The target was a HicA family toxin from Cyanophyceae, the toxic half of a type II toxin-antitoxin system; the sequence may be just one domain of the protein.

Target sequence: MAIELNSNQQKIYDAIWDEPITRKLKFSKVDGLLSSICENRISRKGSPNVAFAHHGESWGMHRPHPDKGLKTPYIQQIRLFLIDSGLKEEIEADD

The site comprised a helical face running from Pro73 to Asp84, neighboring strands that include Asn49 and Glu57 to His62, and a loop at His55 and Gly56.

The binder was a nanobody of 113 residues, starting from this sequence: QVQLQESGGGLVQAGGSLRLSCAASGNNVSRLMMGWYRQAPGKEREFVAAITRGGNTAYADSVKGRFTISRDNAKNTVYLQMNSLKPEDTAVYYCASLNPQYWGQGTQVTVSS

The predicted pose of the binder on its target:
């Protein structure tokens, strides 16, 4: 099943895959993208932890304070999540 | 609740190899993205490697080509094969779920020159 991204979402998605890995992509941008395409977003009031779930896979992190560019390991983890959850296939499908 | 127990650390000469193990127990541990982190004295804990439930992996640049993360879903165990060890690899190595909510106690790896 294909997922259509709007132009803003597409920019965020493309940035996740930049080579070399960007240090400019903020958590808030990824949060917005994943919130719109994942089956679930998990967050508790008063907690900095945010997680996303899709097709039995999950990924999460501490929301940074202040909102900063994501460190490289988090981008790598987000890429792994997009692949294993099937989101990469759904986004890149030609339907 | 998830419990993580590392083993396999020790003293090794530069150029040597070690294999770390992480036994995981608790609810749904097989579905978690798992990873290894390390912390050298006086430094912040840094990412080493991650593995998804499906077996896809990522590595820190400093260990690519030398370290291999793997998992055995039947045993709920994650491994870190460390080859071509360098003195700068000396650290306490931690197994973690990649939601940093769960950490093991750590295992010391010391690489002498």
């Amino acid at each position: 099943m294909a997922i259509e991204l709007n132009s803003n979402q597409q920019k965020i998605y493309d940035a996740i895959w930049d080579e070399p890995i960007t240090r400019k992509l903020k958590f808030s941008k990824v949060d917005g993208l994943l919130s719109s395409i994942c089956e679930n977003r998990i967050s508790r009031k008063g907690s900095p932890n945010v997680a996303f779930a899709h097709h039995g896979e999950s990924w999460g992190m501490h929301r940074p304070h202040p909102d900063k560019g994501l460190k490289t390991p988090y981008i790598q983890q987000i890429r792994l999540f997009l692949i294993d959850s099937g989101l990469k296939e759904e986004i890149e499908a030609d339907d | 609740q998830v419990q993580l127990q590392e083993s396999g650390g020790g003293l090794v000469q530069a150029g040597g190899s070690l294999r770390l193990s992480c036994a995981a127990s608790g609810n749904n541990v097989s579905r978690l993205m798992m990873g290894w982190y390390r912390q050298a004295p006086g430094k912040e804990r840094e990412f080493v490697a991650a593995i998804t439930r499906g077996g896809n992996t990522a590595y820190a640049d400093s260990v690519k080509g030398r370290f291999t993360i793997s998992r055995d879903n039947a045993k709920n165990t994650v491994y870190l094969q460390m080859n071509s060890l360098k003195p700068e690899d000396t650290a306490v190595y931690y197994c973690a779920s990649l939601n940093p909510q769960y950490w093991g106690q750590g295992t010391q790896v010391t690489v002498s020159s």

Residues are numbered sequentially along each chain, with no antibody scheme. All structures and binding effects here were computed, and none was measured. Each step made one change to the best design so far, initially the starting nanobody, which could not be placed on the target with confidence.

## Step 1: Gly54Ala

This change added a methyl group to the binder's CDR2 at Gly54, which had no assignable contacts. Predicted affinity fell, and the glycine stayed. The variant also lacked a reliable pose, so no contact could explain the loss.

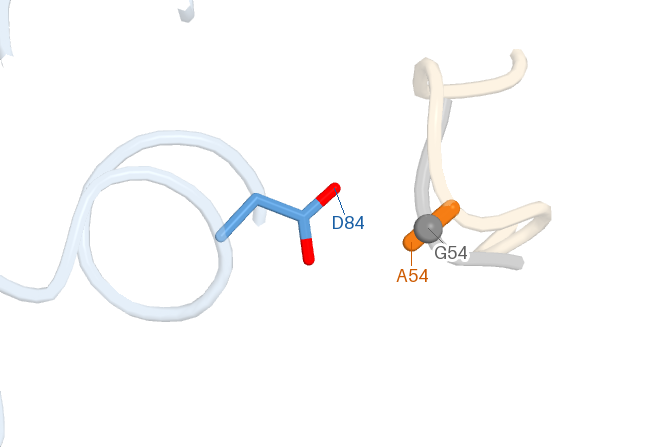
Gly54Ala near the target's Asp84, with the old side chain gray, the new one orange and target residues blue, as in all close-ups. These views use one predicted model apiece and draw its polar contacts as dashes; only those that persist from model to model count as bonds in the text.

## Step 2: Arg53Tyr

The binder's Arg53, next door in CDR2, likewise had no known partners. Tyrosine there was likely an improvement and was carried forward. The nanobody now settled into a credible pose, with Tyr53 grazing the target's Glu57 and Asp84. Such light contact hardly explained the gain, though the ring may have steadied the loop.

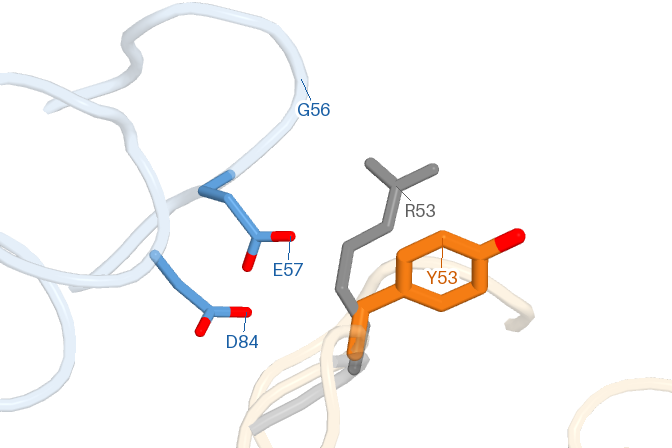
Arg53Tyr with the target's Gly56, Glu57 and Asp84.

## Step 3: Tyr53Asn

A small amide replaced the CDR2 ring that brushed the target's Glu57 and Asp84. The variant's association was predicted to be disfavored relative to the best design so far, and Tyr53 remained. The pose became uncertain again. Since arginine had also done less well, the position seemed to prefer a sizeable, largely nonpolar side chain.

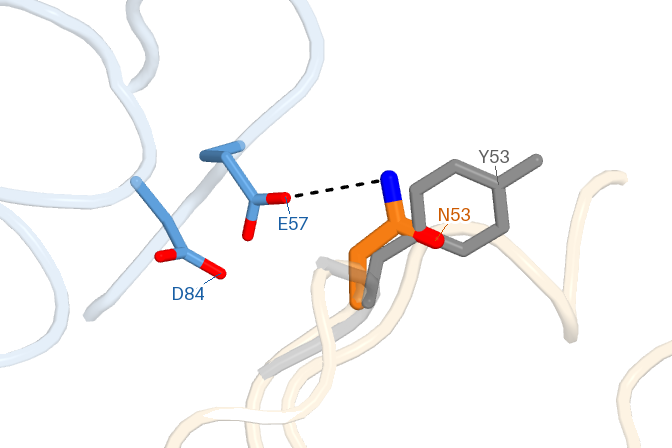
Tyr53Asn beside the target's Glu57 and Asp84.

## Step 4: Ala58Phe

Ala58, in the binder's CDR2, rested against Leu80 on the target's helix. After the change, the modelled binder held on far more loosely, so the alanine was kept. No dependable pose emerged. A phenyl ring probably needed more room than the helix left at this spot.

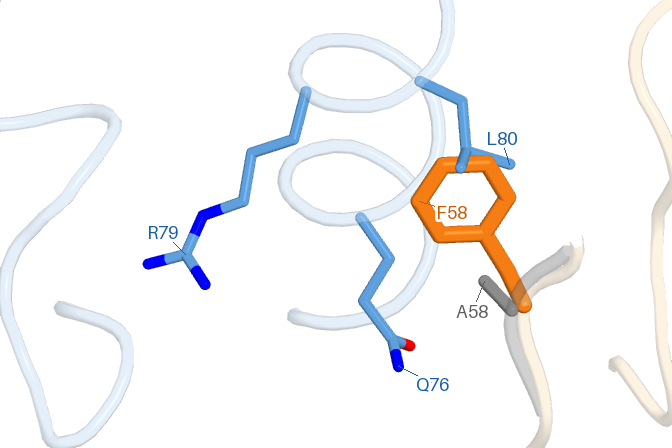
Ala58Phe laid onto the earlier design's pose, with the target's Gln76, Arg79 and Leu80.

## Step 5: Thr52Tyr

The binder's Thr52, in CDR2, lay against the target's Leu80 and Asp84 and hydrogen-bonded to the aspartate. Taken on its own, tyrosine appeared to disfavor predicted binding strongly, and it was dropped. The variant could not be placed reliably. Tyrosine has a hydroxyl too, but at the end of a large ring, presumably too far out to stand in for threonine's.

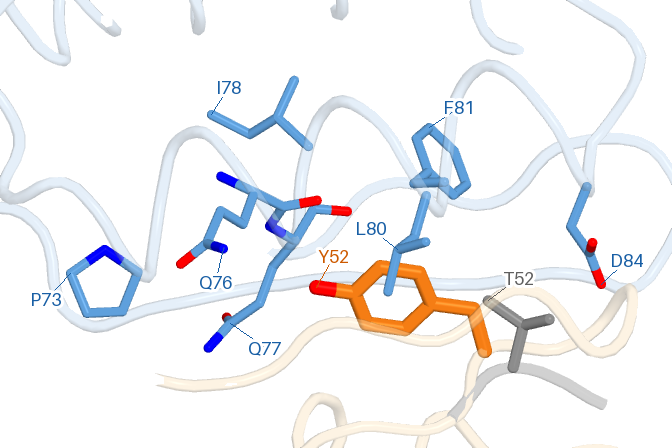
Thr52Tyr laid onto the earlier design's pose, with target residues including Gln77, Leu80, Phe81 and Asp84.

## Step 6: Thr52His

Histidine replaced the same threonine, with its contacts to the target's Leu80 and Asp84. Expected affinity fell steeply, and Thr52 stayed. Again there was no trustworthy pose. Even a smaller ring capable of donating a hydrogen bond seemed a poor fit this close to the helix.

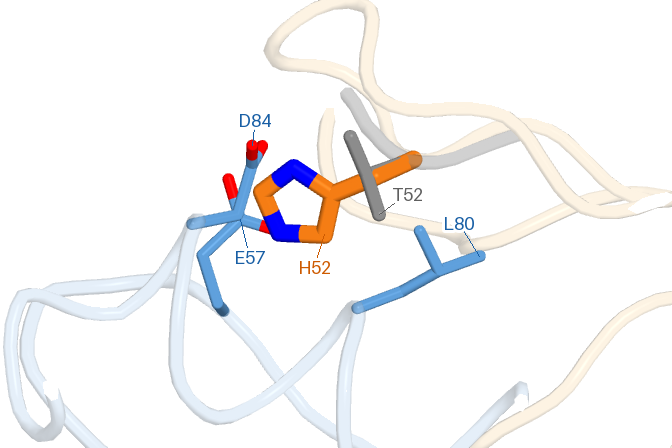
Thr52His laid onto the earlier design's pose, with the target's Glu57, Leu80 and Asp84.

## Step 7: Pro100Asn

Pro100, in the binder's CDR3, made no lasting contact with the target. The change was a likely improvement and joined Tyr53 in the best design so far.

Asn100 only skimmed the target's Asn49, but its neighbors shifted. The binder's Asn99 left the target's Ala51 and made a backbone hydrogen bond to Asn49, while the binder's Gln101 bonded to the backbone of the target's Gly60. In CDR2, the Gly54 backbone switched from the target's Asp84 to Glu57. Removing proline's ring may have freed CDR3 to settle along the strands.

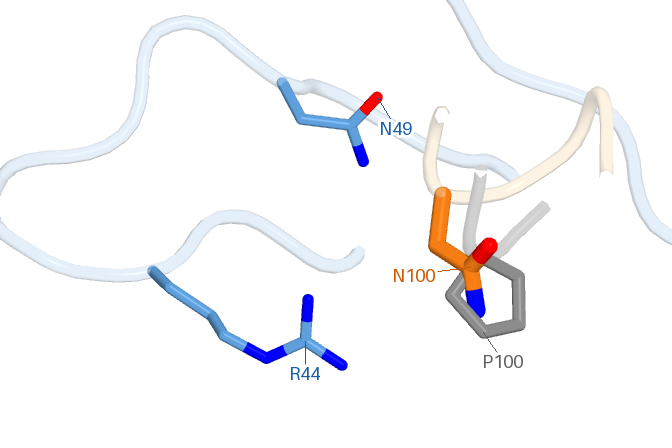
Pro100Asn near the target's Arg44 and Asn49.

## Step 8: Ala50Thr

Ala50, at the start of the binder's CDR2, lightly touched the target's Gln77 and Leu80. With threonine, the computed association was heavily disfavored, and the change was discarded. No convincing pose remained. The light contact had apparently not meant spare room for a branched, polar side chain.

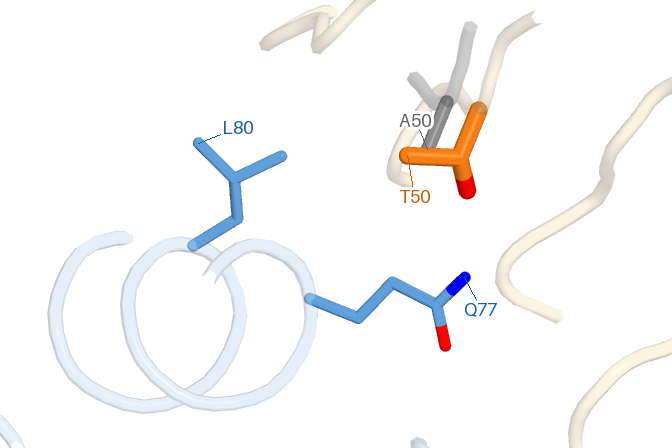
Ala50Thr facing the target's Gln77 and Leu80.

## Step 9: Asn56Val

The binder's Asn56, in CDR2, leaned on the target's Leu80 and Asp84. With valine, the binder was predicted to hold on more loosely, so asparagine was retained.

Val56 touched the same residues, and the binder's Gly54 backbone regained its bond to the target's Asp84. However, the binder's Tyr59 lost a backbone hydrogen bond to the target's Gln76, and its Asn99 lost contact with the target's Asn49 and Trp59. A branched nonpolar group beside the aspartate may have nudged the whole binder.

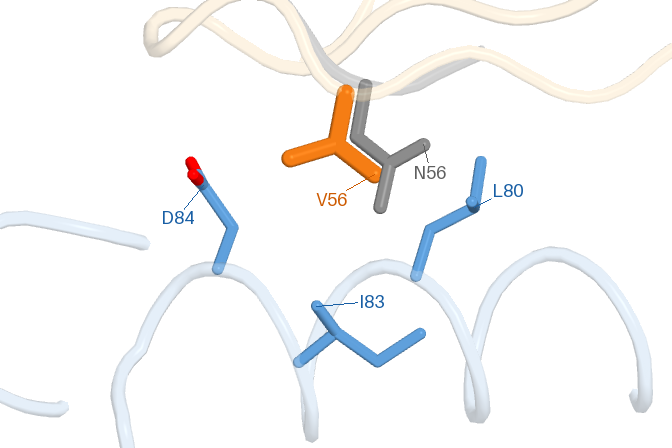
Asn56Val with the target's Leu80, Ile83 and Asp84.

## Step 10: Thr52Leu

Leucine offered a purely hydrophobic alternative to the binder's Thr52, which touched the target's Leu80 and hydrogen-bonded to Asp84. In the models it strongly disfavored binding and was not kept. The pose was once more unresolved. All three replacements were larger than threonine and lacked its close-in hydroxyl, so crowding and the lost bond could not be told apart.

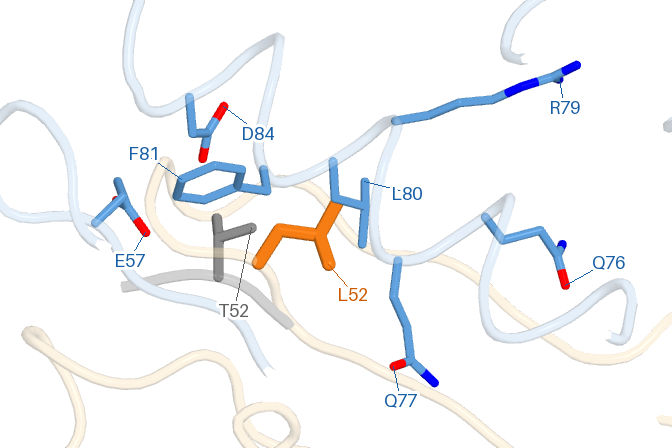
Thr52Leu laid onto the earlier design's pose, with target residues including Glu57, Leu80, Phe81 and Asp84.

## Step 11: Arg31His

Arg31, in the binder's CDR1, lay against Gly56 in the target's loop. With histidine, predicted affinity rose, and the change was carried forward. His31 kept that contact, added a hydrogen bond to the Gly56 backbone, and bonded through its own backbone to the target's Ser58. The compact ring may have let CDR1 approach the strand more closely in this design.

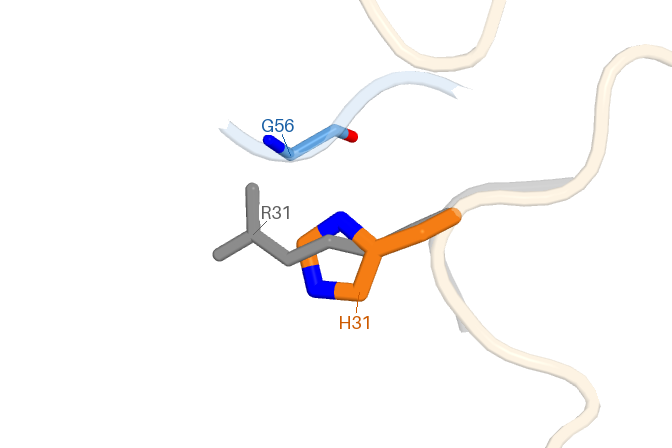
Arg31His at the target's Gly56.

## Step 12: Gly54Arg

The binder's Gly54 now made a backbone hydrogen bond to the target's Glu57. Arginine was likely an improvement and entered the best design so far.

Arg54 lay against the target's Asp84 and hydrogen-bonded to its backbone, and the binder's Met33 gained contact with the target's Leu80. In exchange, the binder's His31 lost its packing on Gly56 and its bond to Ser58, and Tyr53 lost a backbone bond to the target's Glu57. A long cationic side chain plausibly suited this acidic patch. Alanine, tried in the starting design, had offered neither reach nor charge.

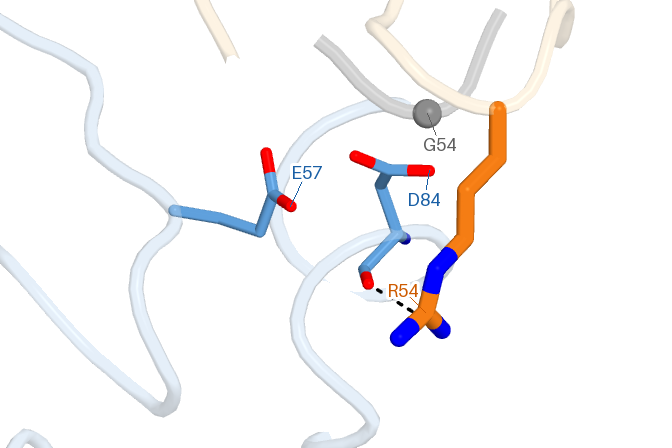
Gly54Arg with the target's Glu57 and Asp84.

## Step 13: Gln101Asn

Gln101, in the binder's CDR3, hydrogen-bonded to the backbone of the target's Gly60 and rested on Met61. With the side chain one methylene shorter, the predicted association was far less favorable, and glutamine stayed. Asn101 made neither contact and merely brushed the target's Asn49. The amide was the same, so reach was probably what mattered.

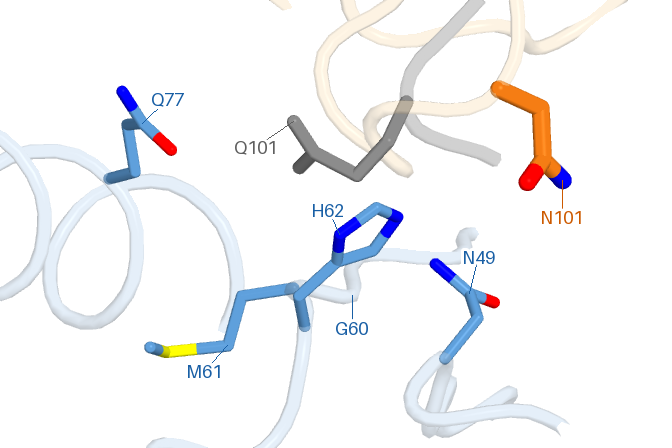
Gln101Asn with the target's Asn49, Gly60, Met61, His62 and Gln77.

## Step 14: His31Arg

This change restored the original CDR1 residue, at a point when His31 only grazed the target's Gly56 and Glu57. The modelled binder held on about as tightly as before, and His31 was left in place. Arg31 formed a salt bridge with the target's Glu57, to no net benefit. Histidine's earlier edge may have depended on the contacts that faded when Arg54 arrived.

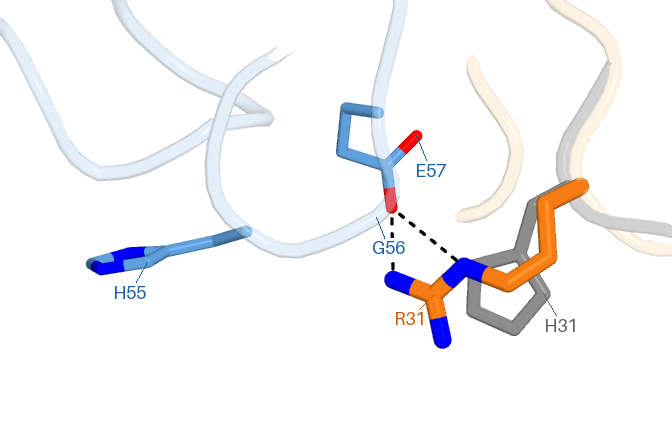
His31Arg beside the target's His55, Gly56 and Glu57.

## Step 15: Leu32Ser

Leu32, in the binder's CDR1, had no persistent target partner. Taken on its own, serine appeared to favor binding in the predictions, and it was kept.

Ser32 made only glancing contact with the target's Ser58, but the binder's His31 and Met33 both gained backbone-to-backbone hydrogen bonds with that residue. Shedding leucine's bulk probably allowed CDR1 to pair with the target's strand, much as strands pair in a sheet.

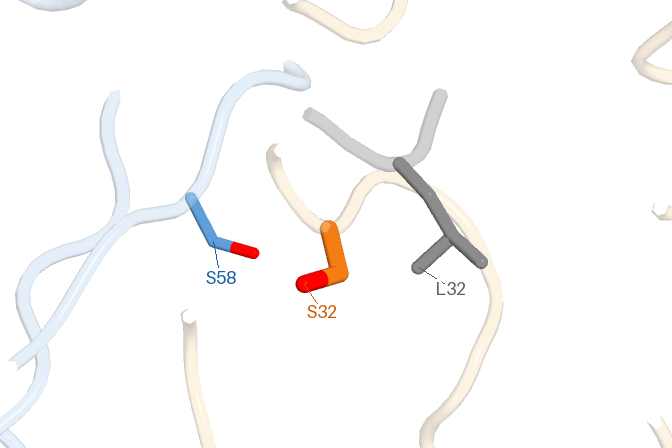
Leu32Ser next to the target's Ser58.

## Step 16: Thr57Ile

The binder's Thr57, in CDR2, sat at the fringe of the target's Leu80. With isoleucine, expected affinity fell, and threonine was retained.

Ile57 touched Leu80 just as lightly. The binder's Arg54 gained a backbone bond to the target's Asp84, but its Asn56 lost both a backbone bond to Asp84 and its packing on Leu80. The extra hydrophobic bulk seemed to unsettle a neighbor without finding any surface to cover.

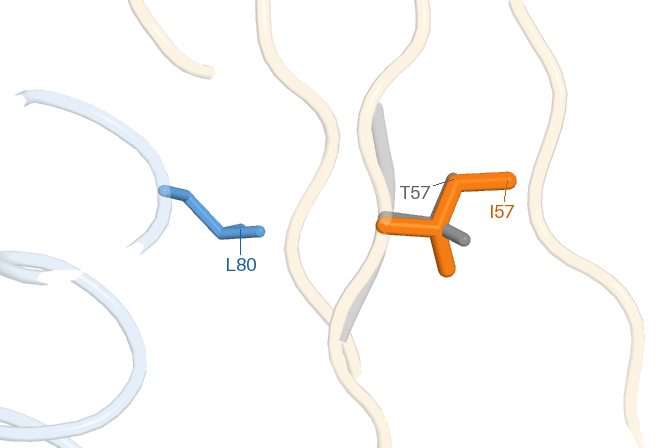
Thr57Ile near the target's Leu80.

## Step 17: Tyr53Ile

The binder's Tyr53 by now bonded to the target's Glu57 through its backbone. Isoleucine was likely a wash, and tyrosine stayed.

Ile53 kept the bond and also packed against Glu57, which gained a backbone bond from the binder's Met33. The binder's Arg54 gave up its contacts with Glu57, salt bridge included, for a salt bridge and backbone bond to the target's Asp84. These trades apparently balanced out, suggesting that nonpolar bulk at position 53 mattered more than aromaticity.

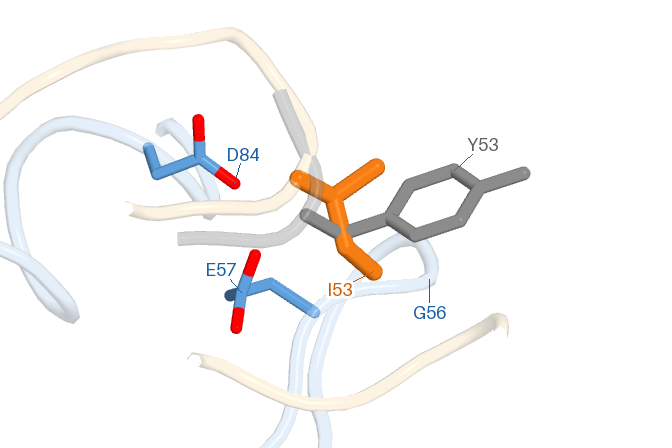
Tyr53Ile with the target's Gly56, Glu57 and Asp84.

## Step 18: Ala58Phe

The change from step 4 recurred in a binder that had since evolved, its Ala58 still resting on the target's Leu80. The computed association was disfavored, though less severely this time, and alanine remained.

Phe58 lay across the target's Gln76, Gln77 and Leu80. Meanwhile the binder lost backbone hydrogen bonds from His31 to the target's Ser58 and from Tyr59 to the target's Gln76. The ring probably propped the binder away from the surface despite touching more of it.

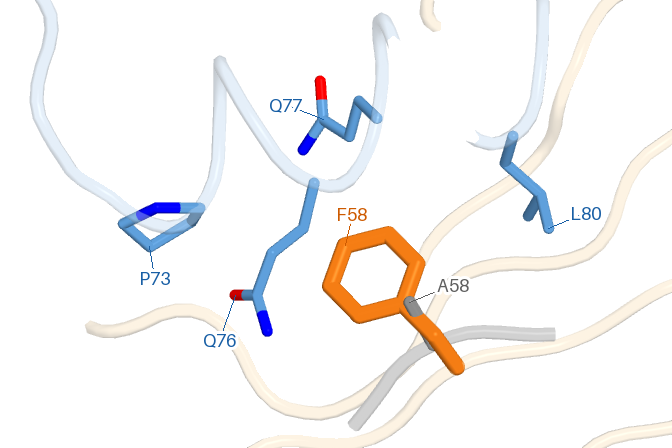
Ala58Phe with the target's Pro73, Gln76, Gln77 and Leu80.

## The resulting design

The best design overall carried Arg31His + Leu32Ser + Arg53Tyr + Gly54Arg + Pro100Asn. It was predicted to bind far better than the start, with a confidently modelled interface.

Final sequence: QVQLQESGGGLVQAGGSLRLSCAASGNNVSHSMMGWYRQAPGKEREFVAAITYRGNTAYADSVKGRFTISRDNAKNTVYLQMNSLKPEDTAVYYCASLNNQYWGQGTQVTVSS

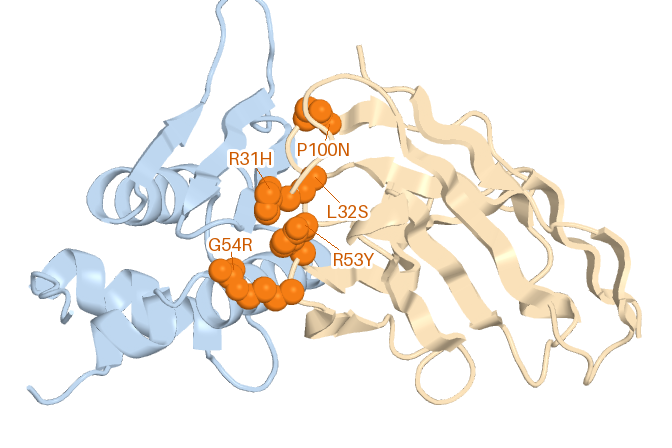
The whole final complex, with the target pale blue, the binder pale orange and the side chains that differ from the start as orange spheres.

## What the target wants

Against the target's helix, the predictions favored a close fit with small side chains: alanine at binder positions 50 and 58, and threonine at 52, touching the target's Leu80 and bonding to Asp84. Every enlargement tried at these positions lowered predicted binding, as did nonpolar replacements for the binder's Asn56 and Thr57. The binder's Met33 covered the target's Trp59, Gln77, Leu80 and Phe81, while framework residues Tyr37 and Phe47 met the target's Gln77 and Pro73, respectively; none of the three was varied.

At the acidic patch, the models favored arginine at binder position 54, which ended up salt-bridged to the target's Glu57 and bonded to the backbones of His55 and Asp84. Position 53 suited tyrosine or isoleucine, and did less well with arginine or asparagine.

Along the strands, the predictions favored backbone pairing, from the binder's His31 and Met33 to the target's Ser58 and from its Leu98 to the target's Gly60. Serine at 32 and asparagine in place of proline at 100 seemed to help by letting their neighbors bond, and histidine at 31 was at least as good as arginine. Position 101 needed glutamine's reach to the target's Gly60 backbone. The changes to avoid, by these predictions, were shortening that glutamine and adding bulk against the helix.